An arginine rises from a patch of mostly hydrophobic strand residues on our target, a RelE/ParE family toxin from a type II toxin-antitoxin system of Streptomycetaceae. The binder set against this patch is a nanobody of 123 residues. All structures and binding outcomes here are computational predictions, not experimental measurements.

Target sequence: MSDSWTWEYDPGRENVVGGLPPHVVAAVEHAASQLTELGRDAHEVGTGGRLRVVPVDAGAMVWFLPVETQRLIVIVRVVWAG

Starting binder sequence: QVQLQESGGGLVQPGGSLRLSCAASGDTLSIYDVGWYRQAPGHQRELVAVKDRDGLEFYTESVKGRFTISRDNARKMVYLQMNSLKPEDTAVYYCNAFFVAPGSRYVERYEYWGQGTQVTVSS

Computed backbone of the complex, before any changes:
């Protein structure tokens, strides 16, 4: 079986997306799942250096960190521009 | 770490302009993503603009085309040029700096805020 990637919020869901409307959170989590499907290619998505920045549906920007050694996408910051 | 101090707020008529400044001291500003947030009485603090360390800009919809975030890393300054001001823009504006470093698990976050500067748009 090829790379099996997962994702998580860091430090936690409330810290990263707390207070955002449910549809925005859904868009972020959908994007996170899509990033796991890319595996190590996720570091090519969006802009930035090791910390990547990508726009997602619903008008949000998501900062994420691919951690290749753990096959993990870490969602570290979300801003929403309503 | 960085300390932030805003200035440039004040009273302005609708349609007017203001330029907010944010002076940073401490760490080199170039390693930070910078931003401006605002908070009106009775409202939650909301994003106005972000400019990451690579120059990507992101604005809340209500200010697009009217506000411009900029930075001068050599002078350690962050700016918000506000044009075509509306009464709805009345708020305390806060400068923000955000940085992510490797941590003991995944990352360590560093986020710093200024004390705020009042902008009042009123006839």
């Amino acid at each position: 079986m090829s790379d099996s990637w997962t994702w998580e919020y860091d430090p936690g869901r409330e810290n990263v997306v707390g207070g955002l409307p449910p549809h925005v959170v859904a868009a972020v989590e959908h994007a996170a799942s899509q990033l796991t499907e890319l595996g190590r290619d996720a570091h090519e998505v969006g802009t930035g250096g090791r910390l990547r920045v990508v726009p997602v549906d619903a008008g949000a920007m998501v900062w994420f960190l691919p951690v290749e050694t753990q096959r993990l996408i870490v969602i570290v910051r979300v801003v929403w521009a309503g | 770490q960085v300390q932030l101090q805003e200035s440039g707020g004040g009273l302005v008529q609708p349609g007017g302009s203001l330029r907010l400044s944010c002076a940073a001291s401490g760490d080199t500003l170039s390693i930070y993503d910078v931003g401006w947030y605002r908070q009106a009485p009775g409202h939650q603090r909301e994003l106005v603009a972000v400019k990451d360390r690579d120059g990507l800009e992101f604005y809340t919809e209500s200010v697009k085309g009217r506000f411009t975030i900029s930075r001068d890393n050599a002078r350690k300054m962050v700016y918000l040029q506000m044009n075509s001001l509306k009464p709805e823009d009345t708020a305390v504006y806060y400068c923000n700096a955000f940085f992510v470093a490797p941590g003991s698990r995944y990352v360590e976050r560093y986020e710093y805020w200024g004390q705020g500067t009042q902008v009042t748009v009123s006839s």

Residues are numbered sequentially along each chain, not by an antibody scheme. Each round mutates the best design so far, called the reference, and is judged against it.

In the starting binder, D33 of CDR1 hydrogen-bonds to target W63. Framework residue L47 and CDR2 residues V50, L56 and F58 cover the target's V53, M61, W63, V79 and A81. From CDR3, N96 and F98 meet that arginine, target R77, while V100, Y106 and R109 extend the interface.

Round 1 makes F98I in CDR3, and the resulting complex is likely looser than with the reference. F98 rests against target R77, whereas the mutant cannot be placed reliably on the target. A flat aromatic ring offers an arginine a broad surface, which a shorter, branched isoleucine probably cannot replace. F98 stays.

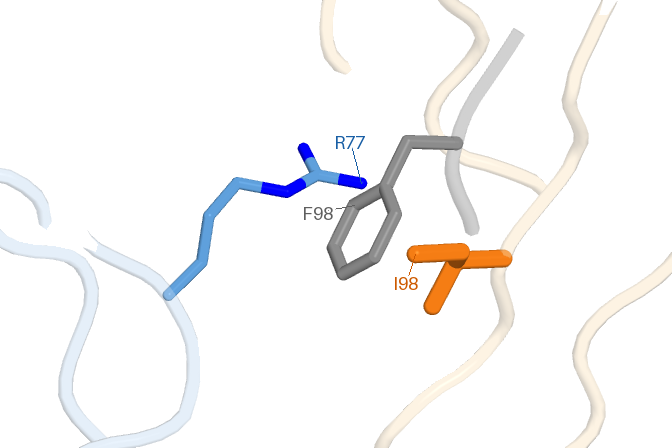
F98I beside target R77, with the old side chain in gray, the new one in orange and the target in blue. Throughout, dashed lines are the polar contacts of just the one model drawn; the text follows the consensus of the predictions, so the two can differ.

Round 2 combines D33G in CDR1 with D52E and Y59R in CDR2, and our model suggests that the set severely hinders recognition of the target. In the reference, D33 hydrogen-bonds to target W63, while D52 only grazes target T47 and V53, and Y59 target A81. No dependable structure emerges for the mutant complex. Glycine has no side chain to offer W63, making D33G a natural suspect, but the three effects cannot be separated. None is kept.

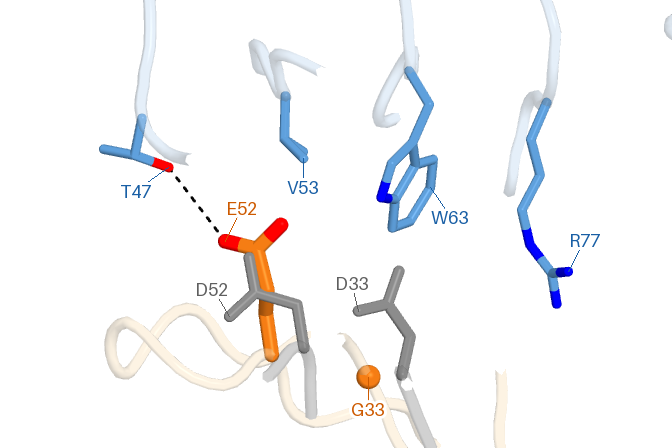
D52E and D33G with target T47, V53, W63 and R77.

With D54I in round 3, the binder is predicted to hold the target about as firmly as before. This CDR2 aspartate just brushes target G48 and G49, and isoleucine settles against target T47 and G48. Elsewhere, binder R105 gains a salt bridge to target E8, but binder L56 loses target V53. The gains and the loss may offset each other, and the reference keeps D54.

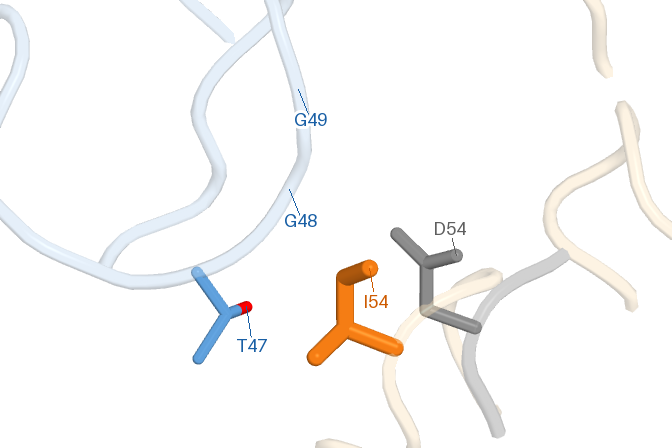
D54I next to target T47, G48 and G49.

Round 4 gives a binder carrying D54H, F98E and R109W, which is expected to underperform the reference in binding. Besides altering the lightly engaged position 54, it removes the ring that lies on target R77 and replaces R109, which touches target P11 and hydrogen-bonds to the backbone of target D10 and V76. Glutamate might seem a good partner for the target's arginine, but the mutant's placement is too uncertain to show such a pair. The set is dropped, with no single mutation to blame.

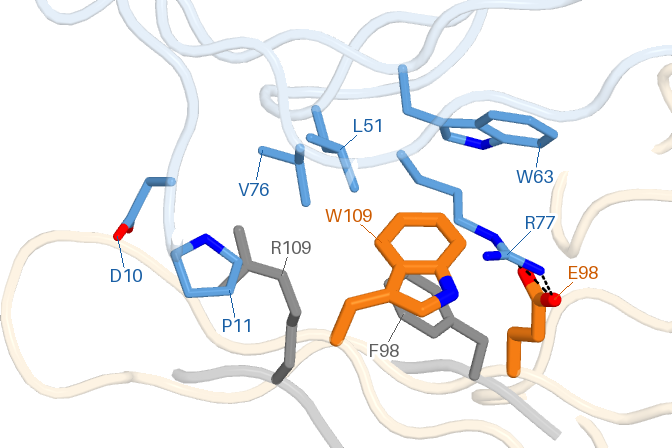
R109W and F98E among target D10, P11, L51, W63, V76 and R77.

Round 5 makes Y106Q in CDR3, and the complex is likely looser than with the reference. Y106 hydrogen-bonds to target E8 and lies across target E8, D10, L72 and V74. The model finds no convincing arrangement for the mutant. Glutamine can still form hydrogen bonds, so the missing ingredient is plausibly the ring, which spans both polar and hydrophobic neighbors. Y106 stays.

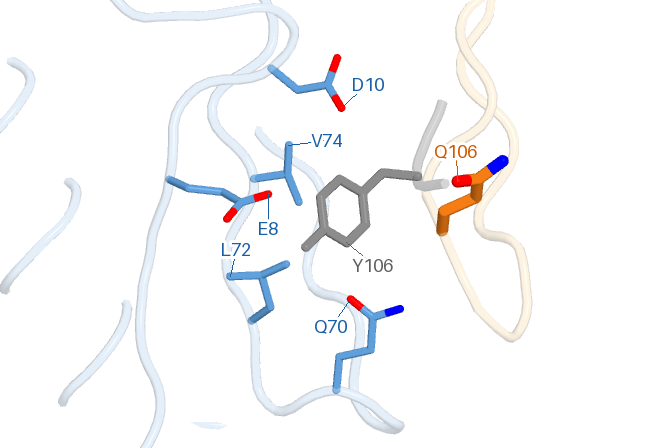
Y106Q with target E8, D10, Q70, L72 and V74.

In round 6, our model suggests that F58S, Y59K and R109N together hinder recognition of the target. The reference's F58 covers target M61, V79 and A81, Y59 skims that last residue, and R109 reaches the target's backbone. The new contacts cannot be read with confidence. A small, polar serine would cover the hydrophobic patch poorly, though it is not tested alone. The reference is unchanged.

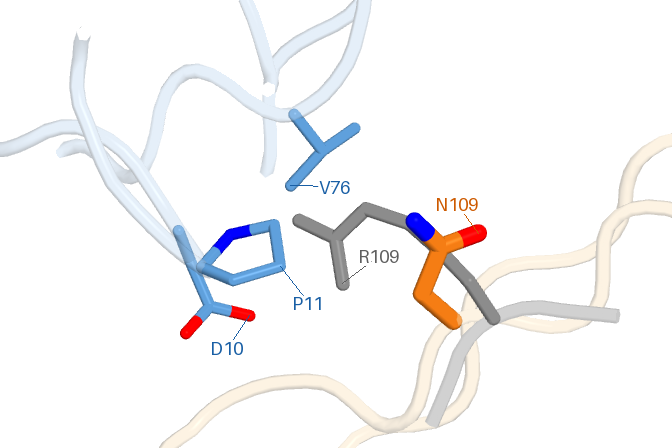
R109N near target D10, P11 and V76.

With D52H in round 7, the binder is predicted to hold the target more firmly. Where the CDR2 aspartate hardly reaches target T47 and V53, histidine sits against the valine. Other contacts appear too: binder D33 leans on target W63, F58 on target G59, and V107 on target V76. A largely neutral ring probably suits this nonpolar neighborhood better than a carboxylate, which is costly to remove from water. D52H enters the reference.

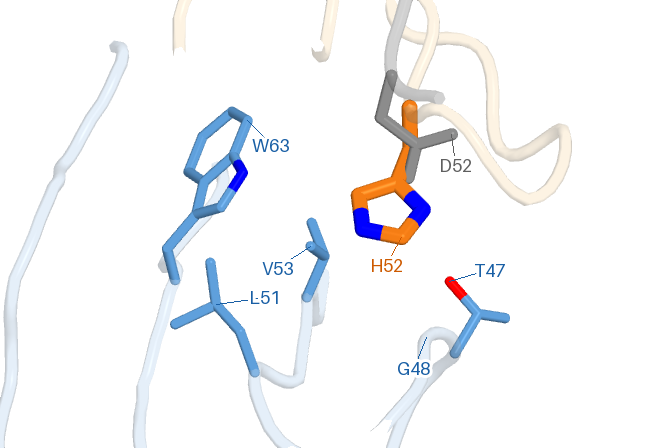
D52H with target T47, G48, L51, V53 and W63.

Round 8 brings a binder carrying Y59F, which roughly matches the reference in predicted binding. Either ring makes only glancing contact with target A81, although binder L56 picks up target T47 in the mutant. The hydroxyl at this edge of CDR2 appears to matter little, and Y59 is retained.

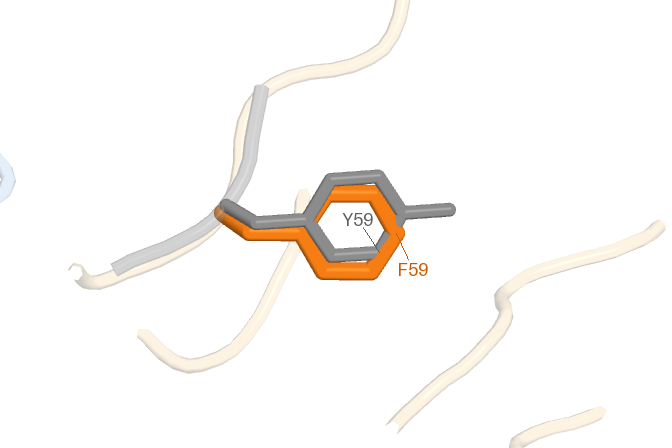
Y59F, with no target residue close enough to be drawn.

Round 9 makes V107K in CDR3, and the complex is likely looser than with the reference. V107 nestles against target V76, and the lysine variant has no trustworthy bound position. A long, charged side chain is presumably a poor substitute where two valines meet. V107 stays.

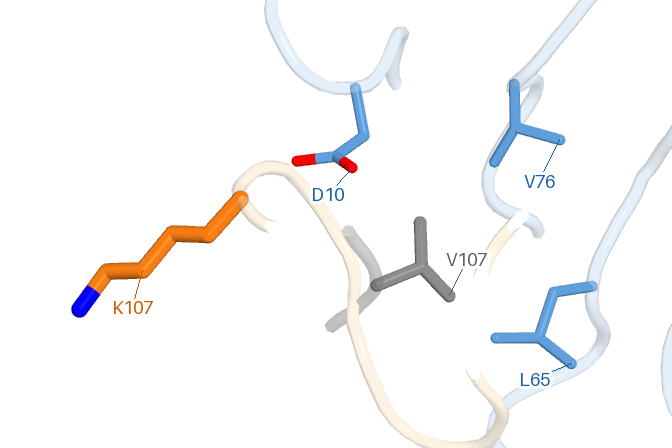
V107K, laid onto the earlier design's pose, with target D10, L65 and V76.

Round 10 combines F58M in CDR2 with F99R and R109L in CDR3, and our model suggests that they greatly enhance recognition of the target. M58 keeps the phenylalanine's contacts with target A60, M61 and A81, gives up target G59, and adds target V79 and W80. L109 lies against target R77, replacing the old contact with target P11 and the hydrogen bond to the backbone of target V76. Position 99 has no consistent contact before or after.

Elsewhere, binder L56 gains target T47, V100 gains target V76, and Y106 trades its packing against target E8 for a backbone hydrogen bond with target D10. Flexible methionine may follow the hydrophobic surface better than a rigid ring, and leucine removes a positive charge near the target's arginine. The credit belongs to the set, however, and all three mutations join D52H in the reference.

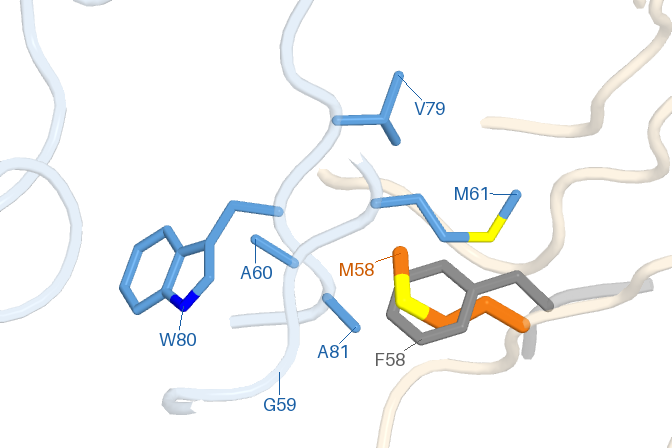
F58M with target G59, A60, M61, V79, W80 and A81.

With D33E, L56F and L109I in round 11, the binder is predicted to hold the target much less firmly. E33 still touches target W63 but lacks the aspartate's hydrogen bond. F56 keeps target P55 and M61 while losing target T47 and V53. I109 only skims target V76 and R77, where leucine rests on the arginine. Each mutation preserves chemical class yet thins the contacts, suggesting that length and shape matter, although the share of each is unknown. All are discarded.

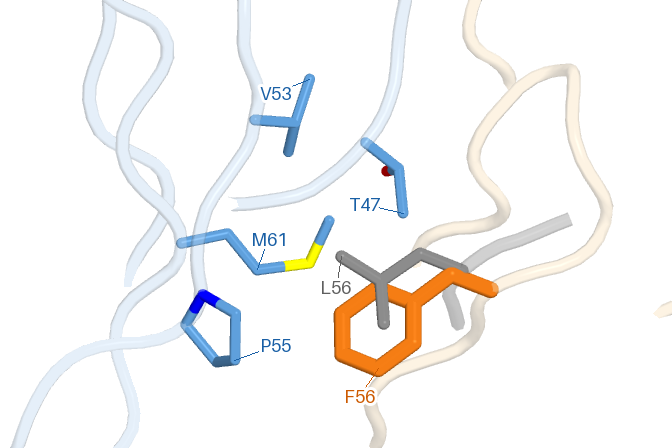
L56F with target T47, V53, P55 and M61.

Round 12 offers a binder carrying N96Y in CDR3, which is expected to underperform the reference in binding. By now N96 is only marginally in touch with target R77. Tyrosine hydrogen-bonds to that arginine, and binder H52 gains contact with target W63. These contacts do not explain the decline, a reminder that an extra hydrogen bond need not improve a design. N96 stays.

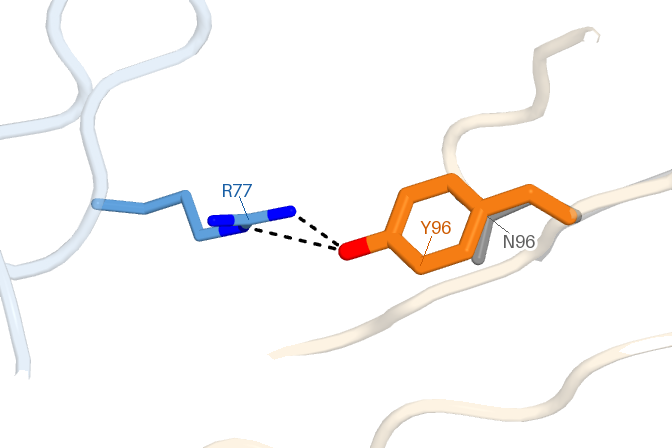
N96Y beside target R77.

Round 13 makes V100E in CDR3, and the complex is likely tighter than with the reference. Valine touches target L51 and V76, while glutamate keeps only the leucine. Hydrogen bonds form from binder D54 to target T47 and from Y106 to target Q70, as binder Y106 and V107 lose their backbone hydrogen bonds with target D10. This exchange gives no obvious reason for the gain. One possibility is that a negative charge suits the surroundings, since target L51 directly follows an arginine, R50. V100E is carried forward.

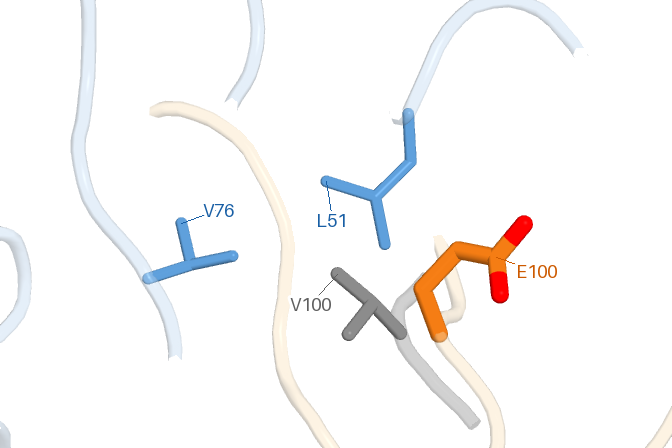
V100E with target L51 and V76.

In round 14, our model suggests that F98Y hinders recognition of the target. Both rings lie against target W63 and R77, but with tyrosine, binder V50 loses target V79 and L109 loses target R77. Accommodating the hydroxyl may shift the binder enough to disturb packing elsewhere. The reference keeps F98.

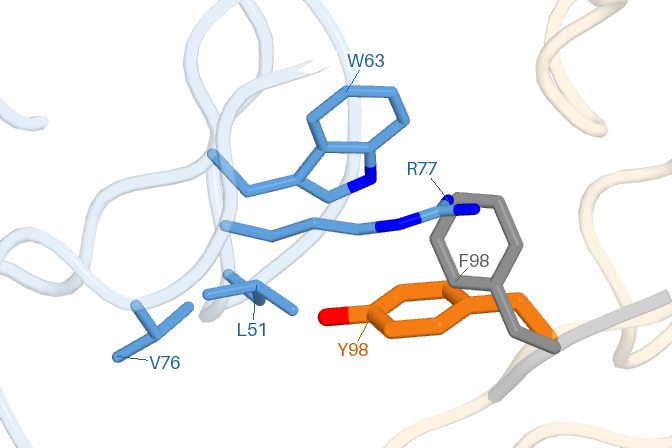
F98Y among target L51, W63, V76 and R77.

With F98D in round 15, the binder is predicted to hold the target less firmly. Aspartate stays against target R77 and forms a salt bridge with it, but lacks the ring's contact with target W63. Binder E111 also loses its own salt bridge to that arginine, and V50 loses target V79. The new charge pair thus seems merely to replace an existing one, at the price of hydrophobic contact. F98 stays again.

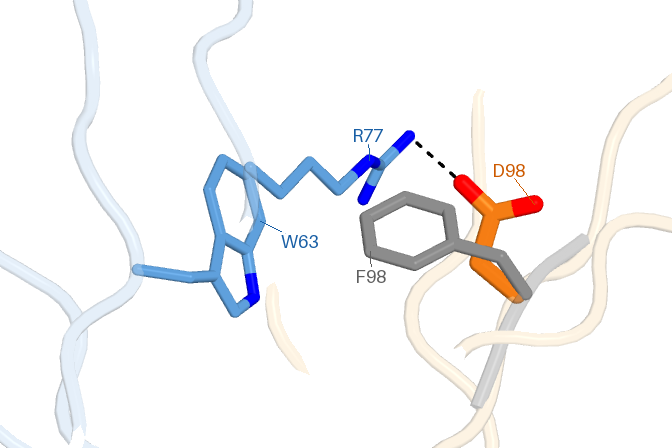
F98D with target W63 and R77.

Round 16 presents a binder carrying L109S, which about equals the reference in predicted binding. Leucine here covers target V76 and R77, whereas serine scarcely reaches the valine. Binder N96 gains a hydrogen bond to target R77 and F98 gains target L51, while L56 loses target V53 and Y106 its bond to target Q70. The leucine's packing appears dispensable, perhaps because its neighbors compensate, but with no clear gain the reference keeps L109.

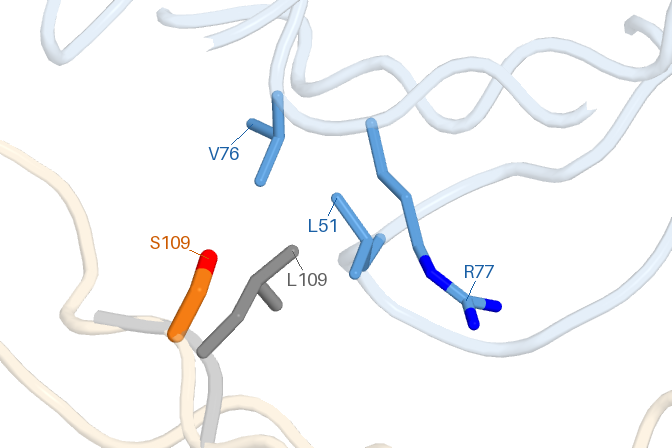
L109S near target L51, V76 and R77.

Round 17 makes E100R, and the complex is likely far looser than with the reference. Both side chains touch target L51, but arginine brings its positive charge close to target R50. Electrostatics would account for the whole predicted order at this position, with negative glutamate ahead of neutral valine and positive arginine far behind glutamate. E100 stays.

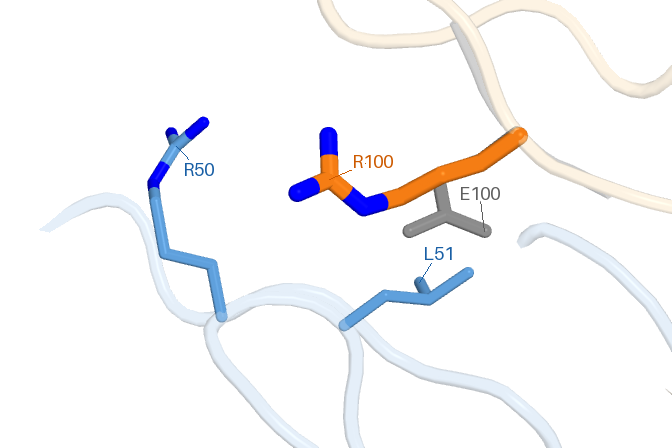
E100R beside target R50 and L51.

In round 18, our model suggests that E57Q has little effect on recognition of the target. Glutamate and glutamine alike only brush target M61, so the charge at this CDR2 position probably contributes little. The mutation is not adopted.

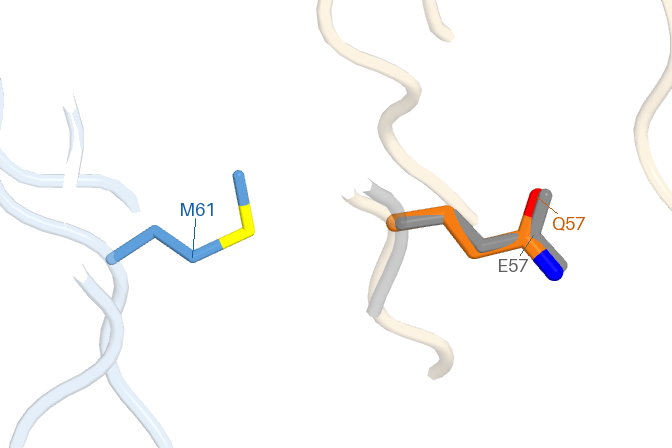
E57Q near target M61.

The best design overall is the reference established in round 13, carrying D52H, F58M, F99R, V100E and R109L. It is predicted to bind far better than the starting nanobody, and its interface is modeled with confidence.

Final binder sequence: QVQLQESGGGLVQPGGSLRLSCAASGDTLSIYDVGWYRQAPGHQRELVAVKHRDGLEMYTESVKGRFTISRDNARKMVYLQMNSLKPEDTAVYYCNAFREAPGSRYVELYEYWGQGTQVTVSS

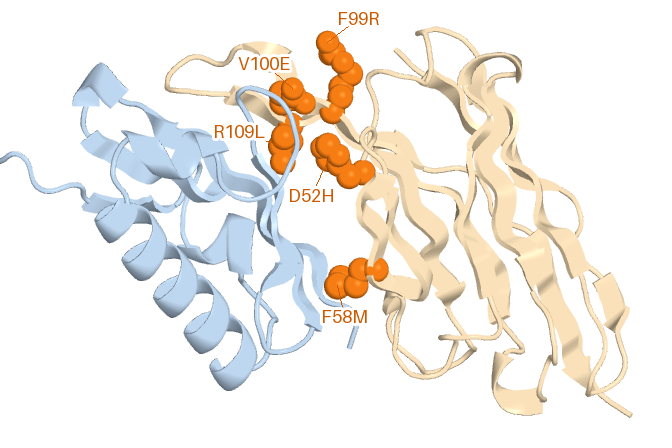
The whole final complex, with the target in pale blue, the binder in pale orange and the side chains that differ from the start as orange spheres.

For this target, the predictions favor well-fitted hydrophobic cover over the strands, with complementary charges around it. In CDR3 they favor phenylalanine at 98 against target W63 and R77, tyrosine at 106 across target D10, V67, L72 and V74, and a nonpolar valine at 107 against target L65 and V76. An acid is preferred at 100, on target L51. In the final model, binder E111 also pairs with target R77, and binder R105 with target E8 and D10, though neither is tested by mutation.

In CDR2, the predictions favor histidine over aspartate at 52, against target T47 and V53. Methionine at 58, leucine at 56 and the hydrogen-bonding aspartate at 33 in CDR1 also look well suited, but their support comes only from combined mutations. Binder positions 54, 57, 59 and 109 tolerate the single substitutions tried. The changes the predictions warn against are a positive charge at 100 or 107, loss of the ring at 106, tyrosine at 96, and replacing F98, even with a close relative or a residue that makes a salt bridge.